Substitutions in a minibinder against acryloyl-CoA reductase electron transfer subunit gamma

The surface this binder covered on acryloyl-CoA reductase electron transfer subunit gamma consisted of a short, largely nonpolar helix, the loop leading into it, a neighbouring helix with charged side chains, and a stretch nearer the N-terminus. The binder was a helical miniprotein of 82 residues. Every structure and binding verdict here came from computation rather than experiment.

Target sequence: MRIYVCVKQVPDTSGKVAVNPDGTLNRASMAAIINPDDMSAIEQALKLKDETGCQVTALTMGPPPAEGMLREIIAMGADDGVLISAREFGGSDTFATSQIISAAIHKLGLSNEDMIFCGRQAIDGDTAQVGPQIAEKLSIPQVTYGAGIKKSGDLVLVKRMLEDGYMMIEVETPCLITCIQDKAVKPRYMTLNGIMECYSKPLLVLDYEALKDEPLIELDTIGLKGSPTNIFKSFTPPQKGVGVMLQGTDKEKVEDLVDKLMQKHVI

Starting binder: MEIRVTREEAEELFEKIAEEAAKANGDEELKELVLEEMRDKFDEVTDDGEADLDELVRELAKKPRYSRHLLKAVREFLERNQ

Each design added several substitutions to the incumbent, meaning the best binder up to that point. Substitutions are always in the binder, and target residues are marked as such.

Modeling suggested that, upon I3V, D54Q and R75H, the binder gained affinity for the target. In the binder's third helix, D54 had hydrogen bonded to the backbone of target L192. Q54 kept that bond, added one to the backbone of target M190 and lay against target T191, plausibly thanks to its longer reach. V3 settled against target L192, H75 added target M196, and binder R68 bonded to target Q9, although binder V57 and R58 lost contacts. All three substitutions were carried forward, with the credit shared.

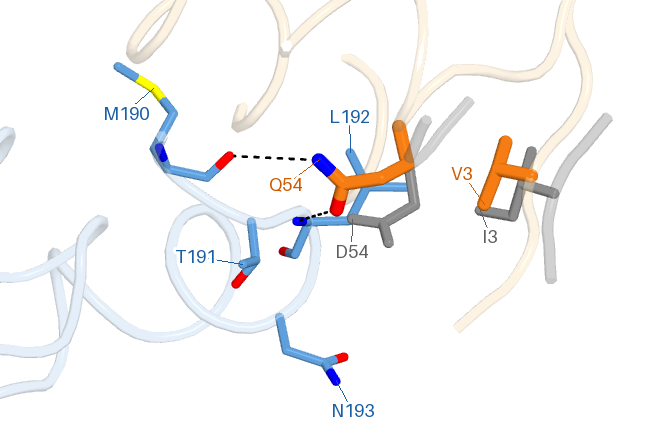
D54Q and I3V beside target M190, T191 and L192, with old side chains in gray, new ones in orange and target residues in blue. These views use one predicted model apiece and draw its polar contacts as dashes; the discussion ignores those that don't recur across predictions.

For M1Y, P64M and Q82I, the computed call was worse. Y1 added target N193, and M64 reached beyond target I33 to I34 and M39, while I82 gave up a faint contact with target M196. Elsewhere, binder R68 lost its hydrogen bond to target Q9 and its salt bridge to target E72. The extra packing may not have paid for that disturbance.

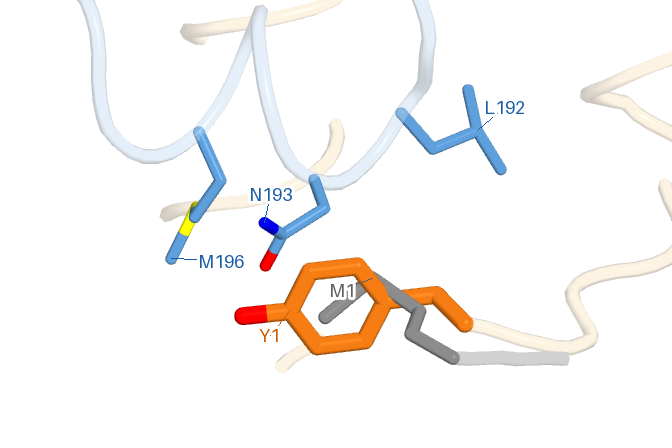
M1Y near target L192, N193 and M196.

With M1A, A61L, R68Q and K72R, the predicted association seemed to hold. A1 no longer reached target L192 and M196, but L61 added target M190. Q68 traded the salt bridge with target E72 for a hydrogen bond, and R72, like the lysine before it, only grazed target Y199. Gains and losses may have cancelled, and the incumbent stayed.

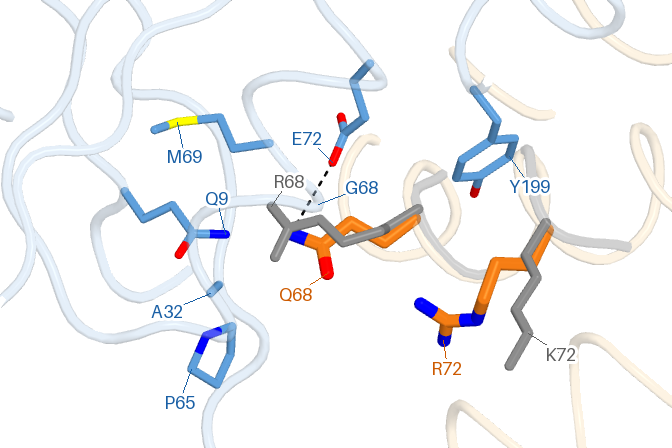
R68Q and K72R with target Q9, E72 and Y199.

Predicted binding after V57F, R58Y, A61E and Q82M deteriorated sharply. No reliable complex emerged, so there were no new contacts to inspect. In the incumbent, binder V57 sat near target M190, L192 and I195, and binder A61 rested on target Y189. Two aromatic rings and a charge may have been too much for this face of the third helix.

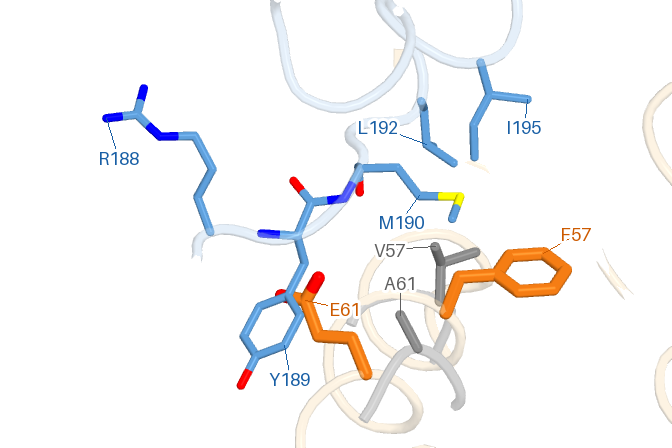
A61E and V57F laid onto the incumbent's pose, near target Y189, M190, L192 and I195.

The model suggested that R68Q, L71F and K72R strongly hindered recognition of the target. Binder L71, in the fourth helix, had nestled among target R71, E72, M190, I195, C198 and Y199. F71 lost target I195, and Q68 made only glancing contacts. Since R68Q and K72R had been tolerated in different company, suspicion fell on the rigid phenyl ring fitting this pocket poorly.

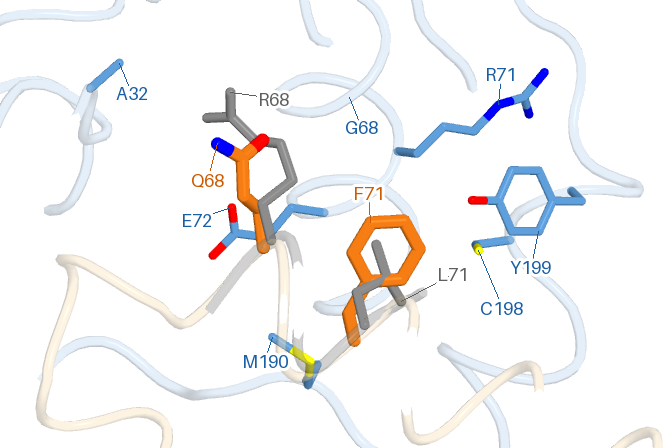
L71F and R68Q among target R71, E72, M190, C198 and Y199.

In this binder, D27G, Q54N, R65S and L71I reduced predicted binding. N54, one carbon shorter than glutamine, lost the backbone hydrogen bonds to target M190 and L192. I71, which branches closer to the main chain than leucine, lost target R71, I195 and C198. Either loss could have outweighed a new bond from binder H75 to the backbone of target M196. Binder positions 27 and 65 had little contact before or after.

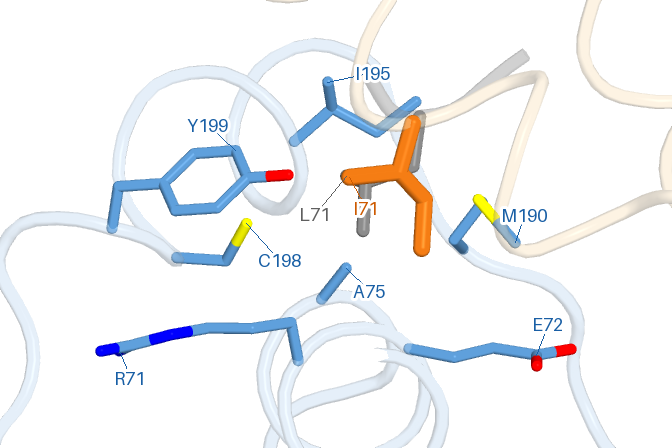
L71I with target R71, E72, M190, I195, C198 and Y199.

Modeling suggested that, upon M1V, L53Q and R68M, the binder lost much of its affinity, and it could not be placed with confidence. Binder M1 and L53 had both leaned on target L192, while R68 had bonded to target Q9 and E72. A polar amide beside the target's leucine, along with the removal of those bonds, could have weakened two parts of the interface at once.

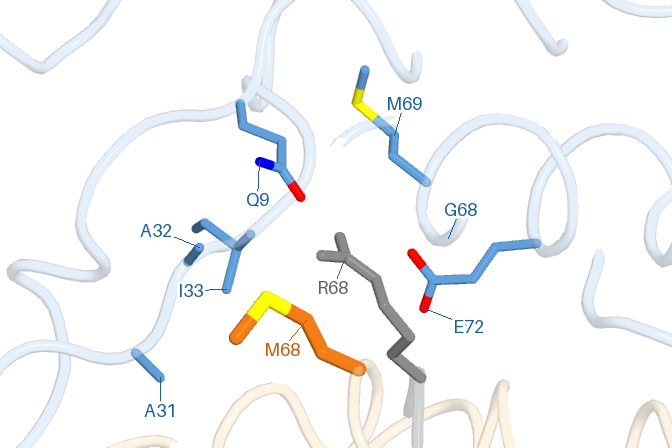
R68M superimposed on the incumbent's pose, near target Q9, G68, M69 and E72.

For N25L, D27N, A61S and E79V, the computed call was better. In the binder's first helix, N25 had touched only target A31, whereas L25 spread across target S29, M30 and A31, suggesting useful nonpolar burial. S61 stayed on target Y189, V79 brushed target M196, and N27 had no lasting contact. Binder M1, V57 and L70 also picked up target N193, I195 and M190, respectively, so the benefit may have been distributed. This became the incumbent, with all four substitutions kept.

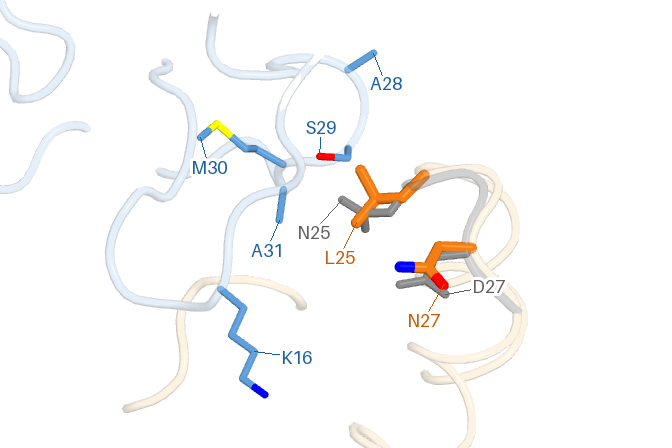
N25L and D27N beside target K16, S29, M30 and A31.

With L25M, R68W, L70H and K72R, the modelled association seemed to deteriorate. M25 only skimmed the stretch that leucine had covered. W68 left target E72 to lie against target Q9, A32, G68 and M69, and H70 put a more polar ring against target M190. R72 now reached target Y199, but the new contacts apparently did not make up for the other changes.

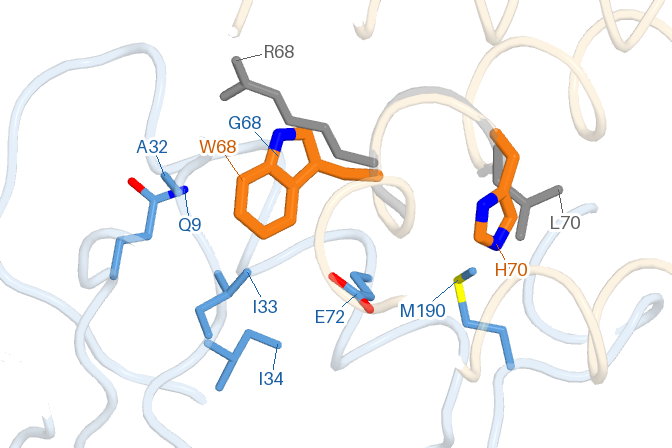
R68W and L70H with target Q9, A32, G68, E72 and M190.

Computed binding after M1W, V57L and V74L deteriorated greatly. Both valines had rested on target I195, yet neither leucine kept a firm contact there. W1 lost target N193, binder Q54 lost its bond to target M190, and binder L25 slipped off target M30. Larger side chains gave less contact, perhaps because they propped the surfaces apart.

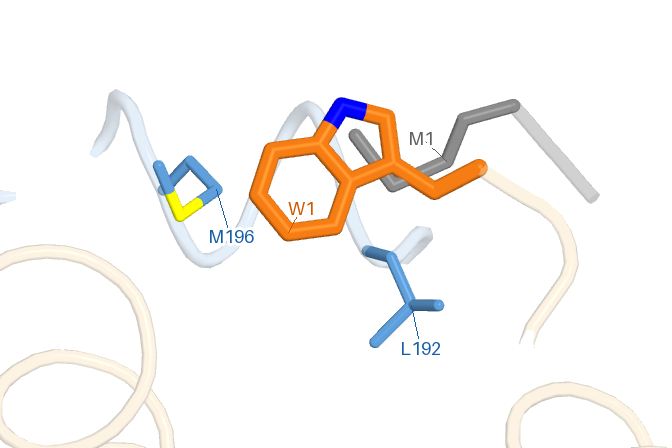
M1W by target L192 and M196, with the old binder laid onto the new pose.

The model suggested that R65E, R68G and Q82E did not appreciably affect recognition. E65 brought a like charge near target D12, and E82 remained against target M196. G68 lost the arginine's packing on target E72 but kept the backbone hydrogen bond to it, which implied that this side chain was dispensable in the current incumbent. These substitutions were not carried forward.

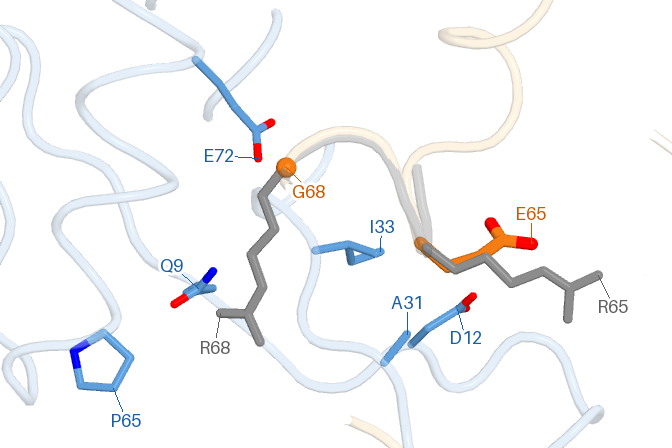
R65E and R68G near target D12, I33 and E72.

In this binder, R65E, L71F, L78S and Q82W severely reduced predicted binding, leaving no trustworthy model of the complex. Binder L78 had covered target L192, I195 and M196, a greasy patch that a small polar serine would be unlikely to fill. L71F had also appeared in an earlier large loss, so both were plausible causes.

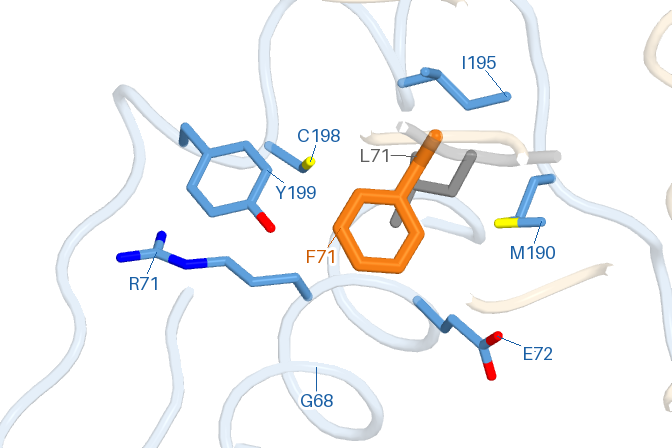
L71F beside target R71, E72, M190, I195 and Y199.

Modeling suggested that, upon R58T, S61V and L78Q, the binder lost a great deal of affinity. T58 stayed on target Y189, while V61 moved from there to target M190. Q78 hydrogen bonded to the backbone of target M196 but gave up the leucine's packing. The binder shifted, and its M1 and V3 came away from target L192. A polar bond was apparently a poor exchange for nonpolar burial here.

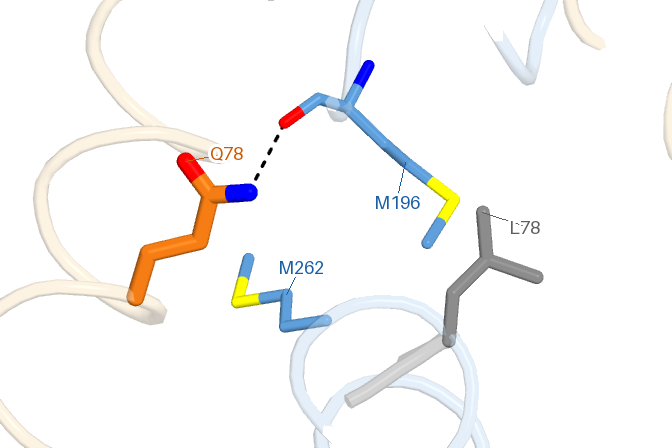
L78Q with target M196 and M262, the old binder overlaid on the new pose.

For R58V, S61K and L78G, the computed call was far worse, with no dependable binding arrangement. Glycine removed the side chain that had covered target L192, I195 and M196, and it also tends to destabilize helices. Binder R58 and S61 had both met target Y189, so that contact may have suffered too.

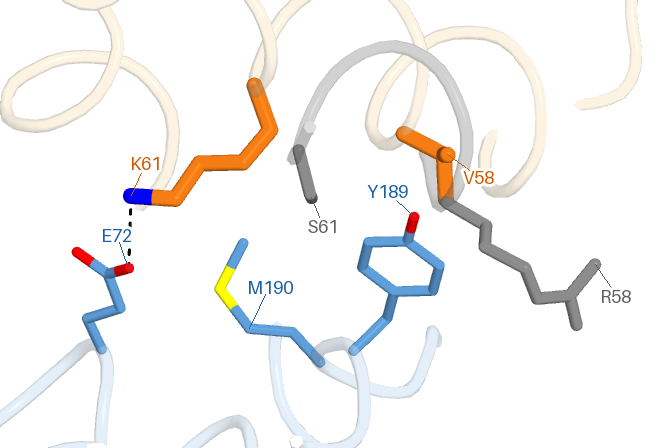
S61K and R58V near target E72, Y189 and M190.

With V57A, S61R, P64A and L71M, the predicted association seemed to deteriorate badly. The original residues had touched target I195, Y189, I33 and the pocket beside C198, respectively. Trimming valine, crowding in arginine and loosening a proline loop could each have hurt, as could the flexible methionine, but without a convincing complex the cause stayed unresolved.

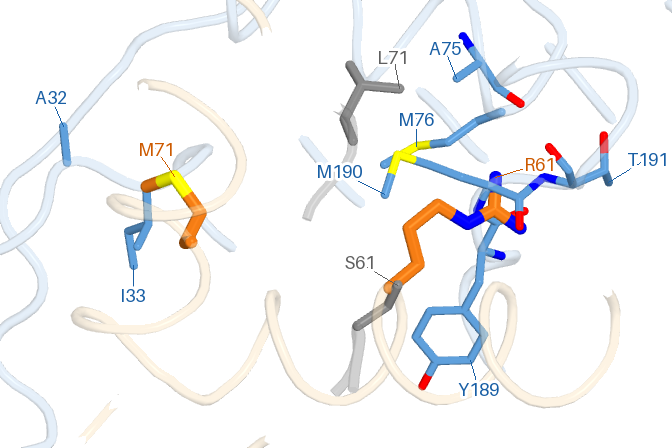
L71M and S61R laid onto the incumbent's pose, near target A75, Y189 and M190.

Predicted binding after Q54F, P64F and L71W deteriorated steeply, and again the placement was uncertain. Phenylalanine could not supply the hydrogen bonds that Q54 had made to the target backbone. Tryptophan was probably too large for the pocket that held L71, and F64 replaced a compact proline beside target I33.

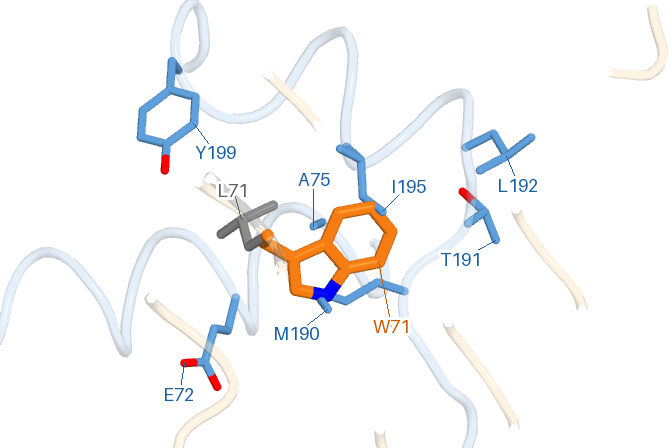
L71W superimposed on the incumbent's pose, among target E72, M190, I195 and Y199.

The best design overall was the eighth, which carried I3V, N25L, D27N, D54Q, A61S, R75H and E79V. It was predicted to bind better than the starting binder, with a confidently modelled interface.

Final binder: MEVRVTREEAEELFEKIAEEAAKALGNEELKELVLEEMRDKFDEVTDDGEADLQELVRELSKKPRYSRHLLKAVHEFLVRNQ

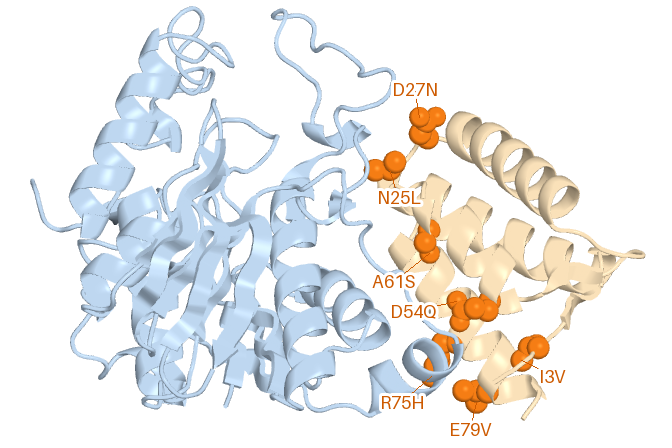
The whole final complex, with the target in pale blue, the binder in pale orange and side chains that differ from the start as orange spheres.

The predictions favored closely fitted aliphatic side chains over the target's stretch from Y189 to Y199. On the binder, that meant L71 in the pocket between the target helices, L78 across target L192, I195 and M196, valines at 57 and 74 against target I195, and L53 and L70 on target L192 and M190. Around this core, they favored glutamine at binder position 54 to reach the target backbone, leucine at 25 over target S29 to A31, and proline at 64 beside target I33. In the final model, binder S67 also hydrogen bonded to target E72, and binder H75 to the backbone of target I195 and M196.

The predictions disfavored designs that reshaped binder L71, resized V57, replaced Q54, made position 53 or 78 polar, stripped 78 to glycine, or put a charge at 61. Binder positions 65, 68, 72 and 82 tolerated at least some changes. Because substitutions always came in groups, these preferences were inferences, best supported at 57, 71 and 78, where several different replacements all accompanied predicted losses.